The target, large ribosomal RNA subunit accumulation protein YceD from Spiribacter: MHDDELPRSIDIGRLAAGEHAWTGTLSGDSLPRIHELGGHAREVAGSITLTVGPSHPGCRGDCQAVVTMDCERCHSPVSLAVEGAFDLIVVDRIAEADAYDADTPVVVAPRGWLDVATVLEDEIILGLPLIPMHEDVNCDGGQRQFGPADEPTPVRENPFQVLESLKRDDSGETH

The starting minibinder, 65 residues long: MSEEEEEEELEFMLRRAFERFQLIERLLFGRAGADYGYYYYRPYLKKRLERRYEKAIEEIRRRRQ

Predicted structure:
Amino acid sequence: MHDDELPRSIDIGRLAAGEHAWTGTLSGDSLPRIHELGGHAREVAGSITLTVGPSHPGCRGDCQAVVTMDCERCHSPVSLAVEGAFDLIVVDRIAEADAYDADTPVVVAPRGWLDVATVLEDEIILGLPLIPMHEDVNCDGGQRQFGPADEPTPVRENPFQVLESLKRDDSGETH
Amino acid sequence: MSEEEEEEELEFMLRRAFERFQLIERLLFGRAGADYGYYYYRPYLKKRLERRYEKAIEEIRRRRQ
Repeated sequence: MHDDELPRSIDIGRLAAGEHAWTGTLSGDSLPRIHELGGHAREVAGSITLTVGPSHPGCRGDCQAVVTMDCERCHSPVSLAVEGAFDLIVVDRIAEADAYDADTPVVVAPRGWLDVATVLEDEIILGLPLIPMHEDVNCDGGQRQFGPADEPTPVRENPFQVLESLKRDDSGETH
Repeated sequence: MSEEEEEEELEFMLRRAFERFQLIERLLFGRAGADYGYYYYRPYLKKRLERRYEKAIEEIRRRRQ
């Protein structure tokens, strides 16, 4: 199974009995709730396996994304690597889901349509730290360290990066 | 760090954790009005979010105590 793009939704009703697997990515355009959190992700990558058989379908998988948010301390960007995993029972009606207790991981796929984008986005949202911050507790005024004016381009240039790399080799406080 | 600075950071962290919890709860489950299109995720995901919030609060307090 070598898919480069995950489906946004899957019609489980058209799947034969057995296991069906997808691996790939979904564009950040499919992640509107992450944007409402103040985050930006170019994409979410993941793997999904649907198991179709005589009982309820199962949906298991994993996902990961890099989400950029504003640090709550210094208000400059921080990149957060997020991983999620899920192992869900799939039901096609709300009334059926109500039969499970709140600890049972159930997802409703109305008329057999599983909303993959929503499942993945839920996992990423739940994996984000409640308070995004840089690991450096002294990042206060990080923008001010570069001045209130334009930041030099973040490009991989260049002489500045080389010089700072040499100076930082003396210090154990980065990373 | 002075005790006053530590207390101020603790209060900030606790307030922000609660504000973020409320925002995430709204994004996972809620919306104005009567539309509960995500209703079945809600009990399972709500418990996960509440557990994450409780663990975050414990971690924030443990660091200061």

The target site combined a hydrophobic patch (Leu37, Ile125, Leu126, Leu130, Ile131), acidic side chains (Glu36, Glu72, Asp122, Glu123) and a loop spanning Ala102 to Pro105. The binder met it mainly through helices 1 and 3. All structures and changes in binding were predicted, not measured. Each step made swaps in the parent sequence, meaning the best binder so far, and residues belong to the binder unless marked as the target's.

## Step 1: Positions 27 and 44

With leucine 27 to tyrosine and tyrosine 44 to leucine, the complex was predicted to weaken. Position 27 still lay against target Glu36 and Leu37, and position 44 against target Pro105. However, the binder shifted, and Pro43 and Lys47 left target Ala102. Side chains of different shape may keep their own partners while unseating their neighbours.

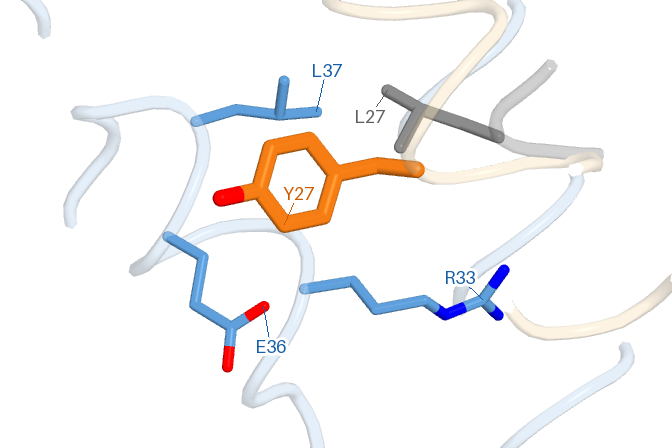
Leucine 27 to tyrosine, with the old side chain gray, the new one orange, and target Arg33, Glu36 and Leu37 blue. Only one of the repeated predictions is pictured each time, with dashes for its possible hydrogen bonds; some don't hold up in repeat predictions, and the text doesn't count them.

## Step 2: Positions 27, 48, 49 and 53

The variant with leucine 27 to glutamate, arginine 48 to valine, leucine 49 to aspartate and tyrosine 53 to phenylalanine showed a large loss in computed affinity. It could not be placed reliably, leaving only the old contacts as clues. Acids replaced leucines that had covered target Leu37 and Leu126, and valine could not reproduce Arg48's salt bridge to target Glu123. Adding negative charge at a greasy, acidic site was probably costly.

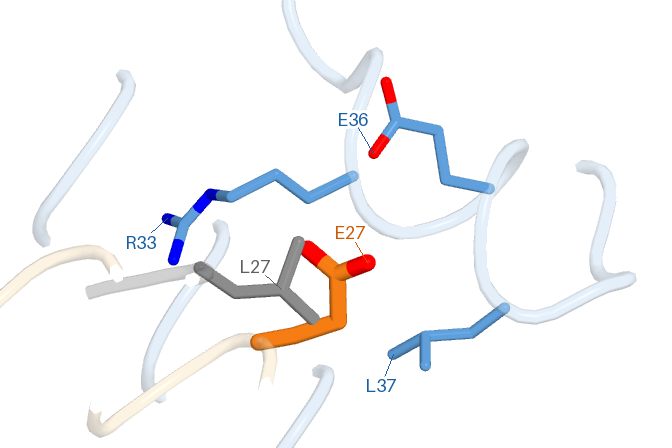
Leucine 27 to glutamate, with target Arg33, Glu36 and Leu37.

## Step 3: Positions 20, 27, 43 and 44

Arginine 20 to glutamate, leucine 27 to isoleucine, proline 43 to alanine and tyrosine 44 to tryptophan gave a variant expected to bind less avidly than the parent sequence. Glu20 lost arginine's hydrogen bonds to the backbone of target Leu37 and Leu130 and sat near the like-charged target Glu72. Ala43 only grazed target Ala102. Ile27 and Trp44 reached additional partners, and no single swap could be blamed.

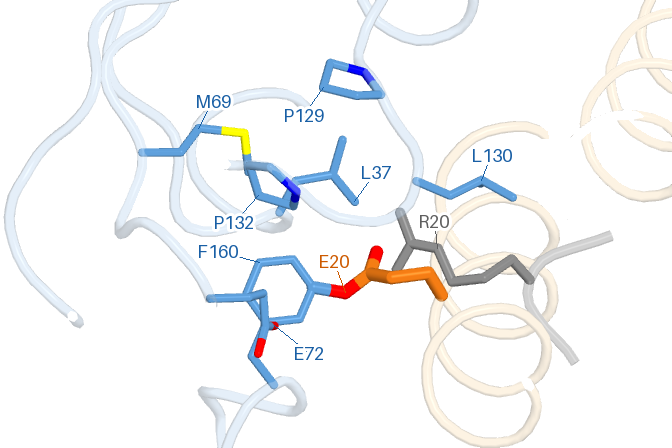
Arginine 20 to glutamate, with target Leu37, Glu72 and Leu130.

## Step 4: Positions 13, 20, 45 and 48

In the modelled complex, methionine 13 to valine, arginine 20 to methionine, leucine 45 to lysine and arginine 48 to methionine together reduced affinity. The shorter Val13 gave up target Met133 and scarcely reached target Ile131. The new methionines, long but uncharged, kept neither Arg20's hydrogen bonds nor Arg48's salt bridge to target Glu123. Any of these losses might have contributed.

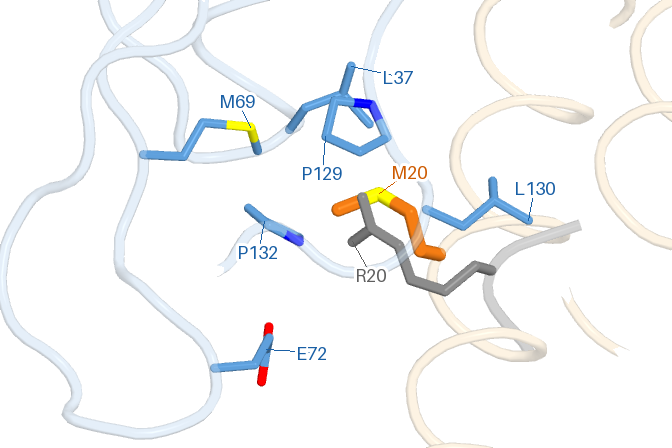
Arginine 20 to methionine, with target Leu37, Glu72 and Leu130.

## Step 5: Positions 36, 41, 52 and 61

Tyrosine 36 to arginine, tyrosine 41 to serine, arginine 52 to lysine and arginine 61 to leucine were built into the parent sequence. The variant was predicted to be the stronger binder, and all four swaps were carried forward.

Lys52 kept arginine's hydrogen bonds to the backbone of target Leu126 and Leu128 and added packing against target Leu130. In helix 2, Ser41 and Tyr39 formed backbone hydrogen bonds with target Val106 and Val108, respectively. Removing the ring at 41 may have let the main chains approach. Positions 36 and 61 made no lasting contact.

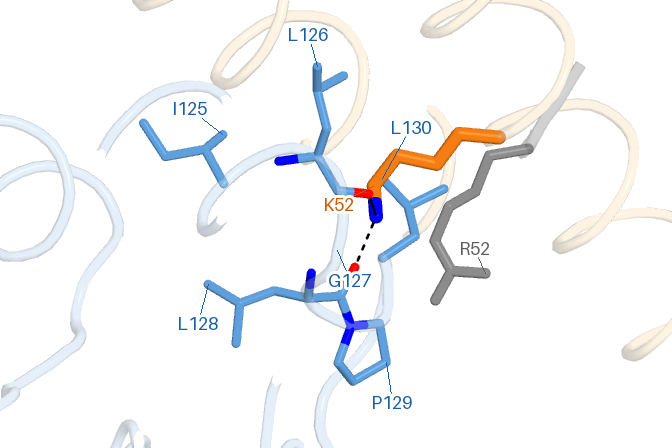
Arginine 52 to lysine, with target Leu126, Leu128 and Leu130.

## Step 6: Positions 4, 16, 20 and 38

Owing to glutamate 4 to aspartate, arginine 16 to tryptophan, arginine 20 to glutamine and tyrosine 38 to methionine, the modelled complex weakened sharply. Trp16 rested on target Glu72 and Ile131 but lacked the charge for the old salt bridge to that glutamate. Gln20 lost the hydrogen bonds to the target backbone. Position 4 stayed off the interface and position 38 stayed on target Ile94, so suspicion fell on the arginine swaps.

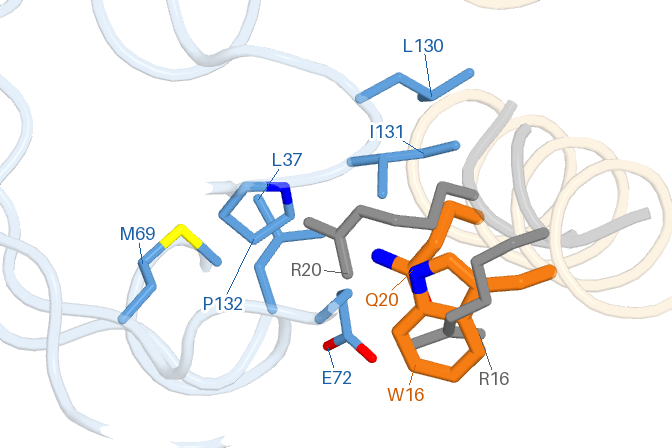
Arginine 20 to glutamine and arginine 16 to tryptophan, with target Glu72, Leu130 and Ile131.

## Step 7: Positions 4 and 41

The variant with glutamate 4 to tyrosine and serine 41 to tryptophan showed essentially no change in predicted affinity and was not kept. Position 4 again had no steady partner. Trp41 retained the hydrogen bond to target Val106, which used only main-chain atoms, and packed against that valine. A large side chain could therefore fit here too.

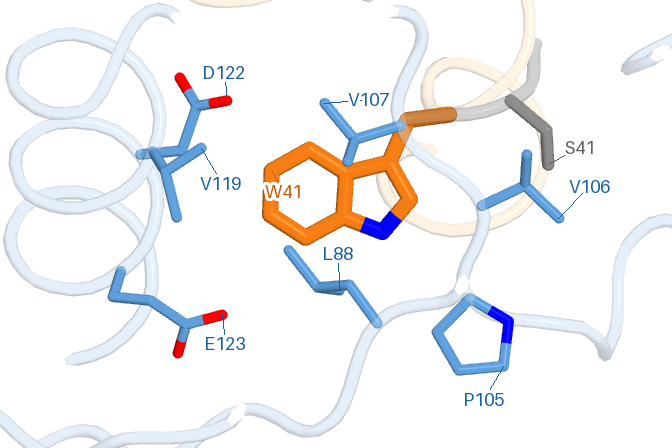
Serine 41 to tryptophan, with target Pro105, Val106 and Val107.

## Step 8: Positions 5, 16, 52 and 56

With glutamate 5 to isoleucine, arginine 16 to glutamate, lysine 52 to leucine and alanine 56 to valine, the design was expected to bind less avidly than the parent sequence. Glu16 faced target Glu72 with a like charge, and Leu52 had no side-chain donor for the target backbone. Ile5 gained packing against target Arg144 and Val56 against target Ile131, apparently too little to repay the polar losses.

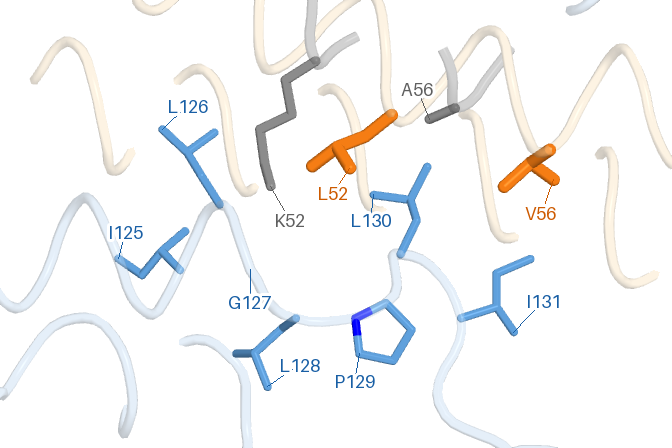
Lysine 52 to leucine and alanine 56 to valine, with target Leu126, Leu130 and Ile131.

## Step 9: Positions 12 and 20

Phenylalanine 12 to tyrosine with arginine 20 to glutamate was computed to be roughly affinity-neutral, and the parent sequence stood. Glu20 again lost the bonds to the target backbone and lay near target Glu72. Tyr12, however, hydrogen-bonded to that glutamate and leaned on target Phe146. Either this offset the loss, or Arg20 mattered less than its contacts suggested.

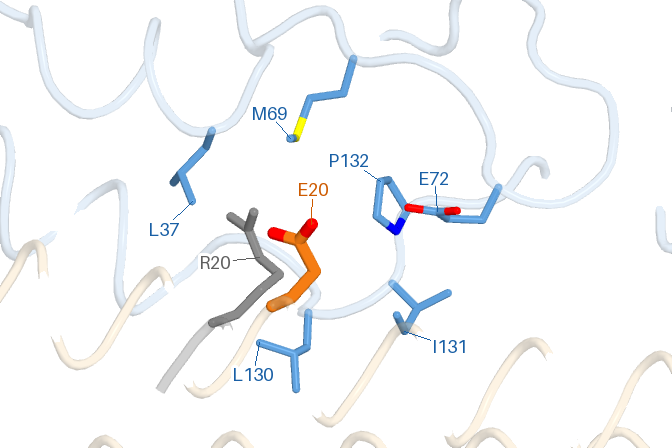
Arginine 20 to glutamate, with target Leu37, Glu72 and Leu130.

## Step 10: Positions 13, 23, 42 and 48

Methionine 13 to isoleucine, leucine 23 to phenylalanine, arginine 42 to glutamate and arginine 48 to leucine were built into the parent sequence, giving a much weaker predicted binder. The salt bridges from Arg42 to target Asp98 and from Arg48 to target Glu123 disappeared. Ile13 traded target Ile131 and Met133 for target Phe146, while Phe23 added contact with target Glu36. Poorer charge pairing was a plausible cause.

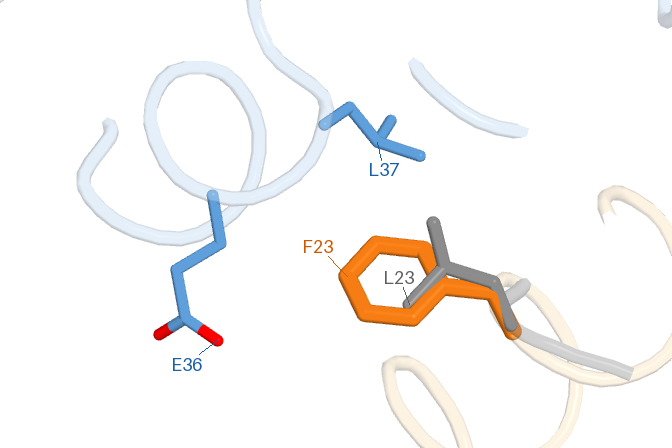
Leucine 23 to phenylalanine beside target Glu36 and Leu37, with the old binder overlaid on the new pose.

## Step 11: Positions 24 and 44

Owing to isoleucine 24 to asparagine and tyrosine 44 to aspartate, the complex was predicted to strengthen, and both swaps entered the parent sequence. Asp44 stayed on target Pro105 and gained a main-chain hydrogen bond with target Ala102. The binder shifted, bringing Leu45 onto target Asp122 and Leu49 onto target Leu126, so helix 3 may have seated better. Asn24 merely brushed target Leu37 and Ile125, where isoleucine had packed, and its contacts did not explain the gain.

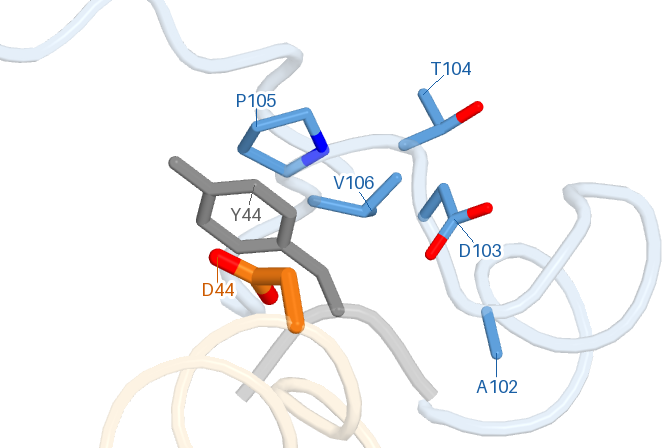
Tyrosine 44 to aspartate, with target Ala102 through Val106.

## Step 12: Positions 16 and 42

The variant with arginine 16 to phenylalanine and arginine 42 to lysine showed a loss in computed affinity. Phe16 settled against target Ile131, giving up the salt bridge to target Glu72. Arg42 had only skimmed the target in this parent sequence, and lysine preserved its charge, so position 16 was the likelier cause.

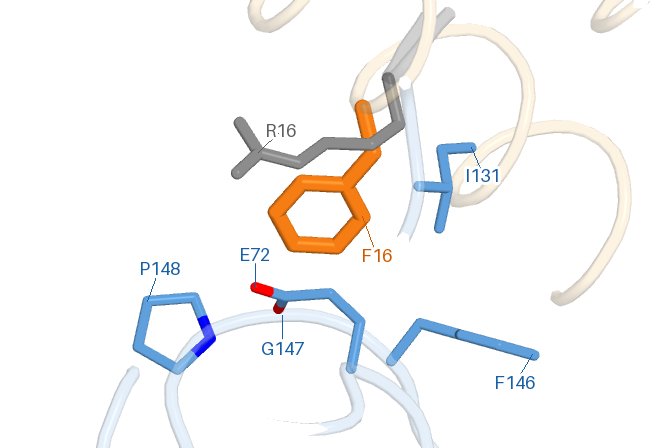
Arginine 16 to phenylalanine, with target Glu72, Ile131 and Phe146.

## Step 13: Positions 4, 23, 24 and 27

Glutamate 4 to proline, leucine 23 to tryptophan, asparagine 24 to tyrosine and leucine 27 to lysine gave a variant expected to bind less avidly than the parent sequence. The new contacts did not account for this: Tyr24 spread across the hydrophobic patch, and Lys27 formed a salt bridge with target Glu36. Extra bulk may have displaced the binder, since Arg20 lost its hydrogen bond to target Leu37, as did Lys52 to target Ile125.

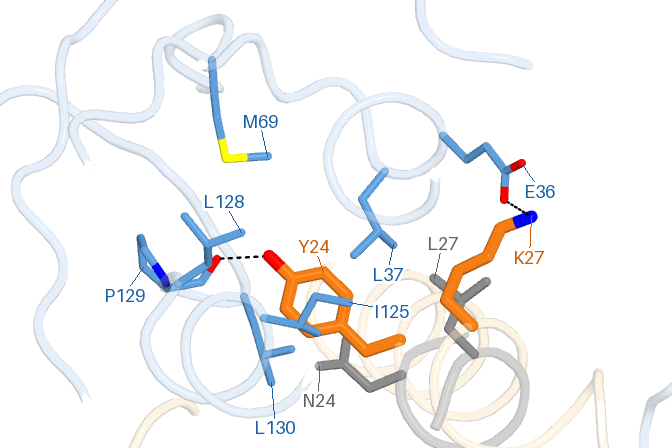
Asparagine 24 to tyrosine and leucine 27 to lysine, with target Glu36, Leu37, Ile125 and Pro129.

## Step 14: Positions 44 and 56

In the modelled complex, aspartate 44 to tyrosine with alanine 56 to isoleucine was an affinity-reducing change. The main-chain bond to target Ala102 vanished, along with the Leu45 and Leu49 contacts gained in step 11. That supported a role for Asp44, although Ile56 also packed less well against target Leu130 than alanine had.

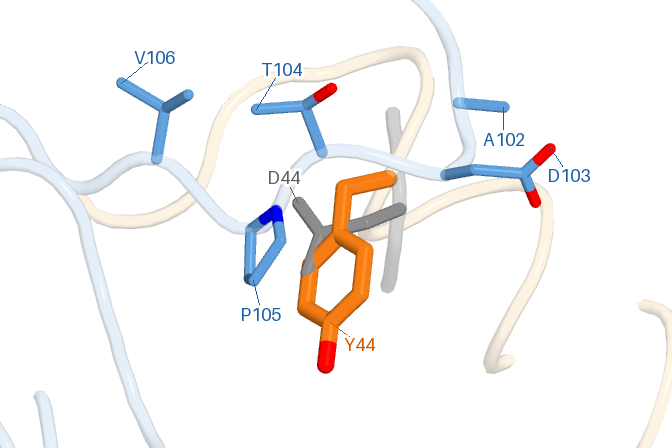
Aspartate 44 to tyrosine, with target Ala102 through Val106.

## Step 15: Positions 17, 20, 48 and 53

Alanine 17 to serine, arginine 20 to leucine, arginine 48 to lysine and tyrosine 53 to valine were built into the parent sequence. The variant was predicted to be neither clearly stronger nor weaker, and was set aside. Lys48 preserved the salt bridge to target Glu123. Leu20 lost arginine's hydrogen bonds but covered target Leu130 and Ile131, perhaps in compensation. Ser17 and Val53 made only glancing contact.

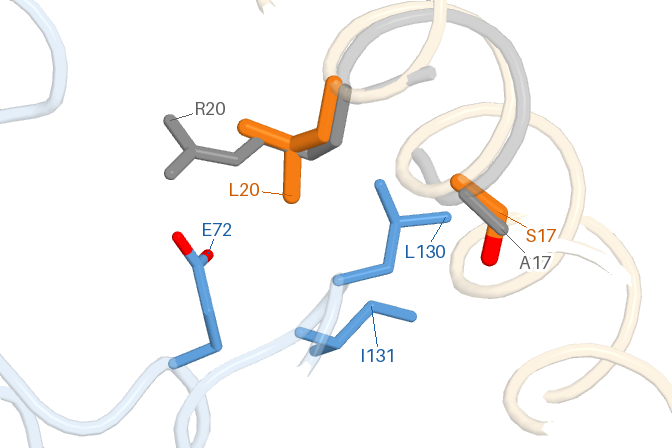
Arginine 20 to leucine and alanine 17 to serine near target Glu72, Leu130 and Ile131, with the old binder overlaid on the new pose.

## Step 16: Positions 8 and 43

With glutamate 8 to asparagine and proline 43 to tryptophan, the modelled complex held about as well as before, and neither swap was kept. Position 8 lay off the interface. Trp43 touched target Ala102 just as proline had, so the larger ring found no new partner.

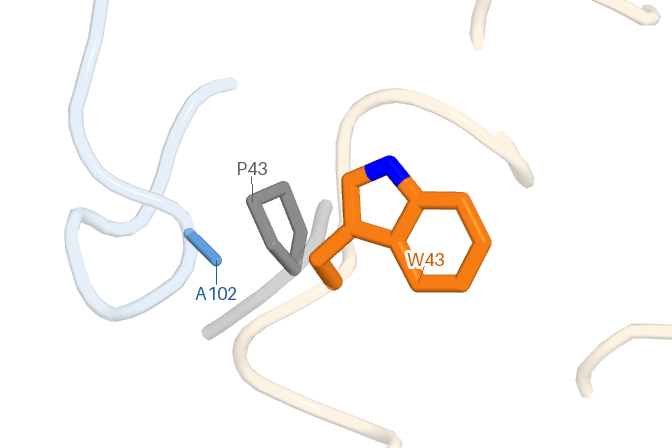
Proline 43 to tryptophan, with target Ala102.

## What the predictions favored

The best design came from step 11, carried the swaps of step 5 as well, and was predicted to bind far better than the start.

Its sequence: MSEEEEEEELEFMLRRAFERFQLNERLLFGRAGADRGYYYSRPDLKKRLERKYEKAIEEILRRRQ

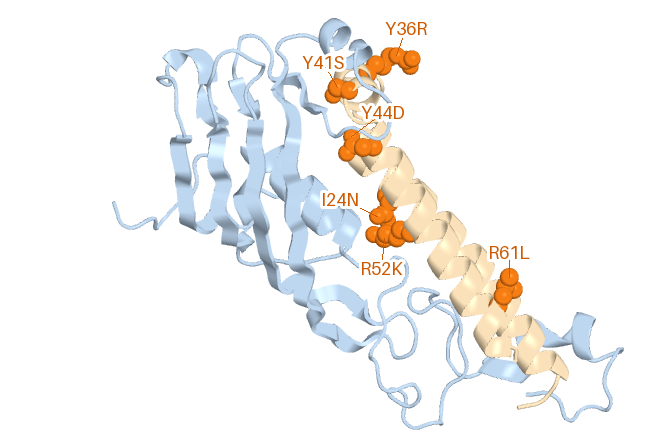
The final complex, with the target pale blue, the binder pale orange and side chains that differ from the start as orange spheres.

Because swaps always came in groups, each position's role remained an inference. The predictions favored positive charge facing the target's acids: arginine at 16 for target Glu72, and arginine or lysine at 48 for target Glu123. At 52 they favored a long hydrogen-bond donor such as lysine, reaching the target backbone from Ile125 to Leu128. Arg20 also bonded to the target backbone, but could be replaced when new contacts appeared nearby.

The hydrophobic contacts came from Met13 on target Ile131 and Met133, Leu23 and Leu27 on target Leu37, Leu28, Leu45 and Leu49 on target Leu126, and Tyr53 and a small Ala56 on target Leu130. Near target Ala102, aspartate at 44 was favored over bulky residues, whereas positions 41 and 43 tolerated tryptophan.

The predictions disfavored designs that removed positive charge at 16, 48 or 52, put charges in place of the interface leucines, or introduced beta-branched side chains at 13 or 56. Extra bulk and extra contacts were no assurance of better predicted binding.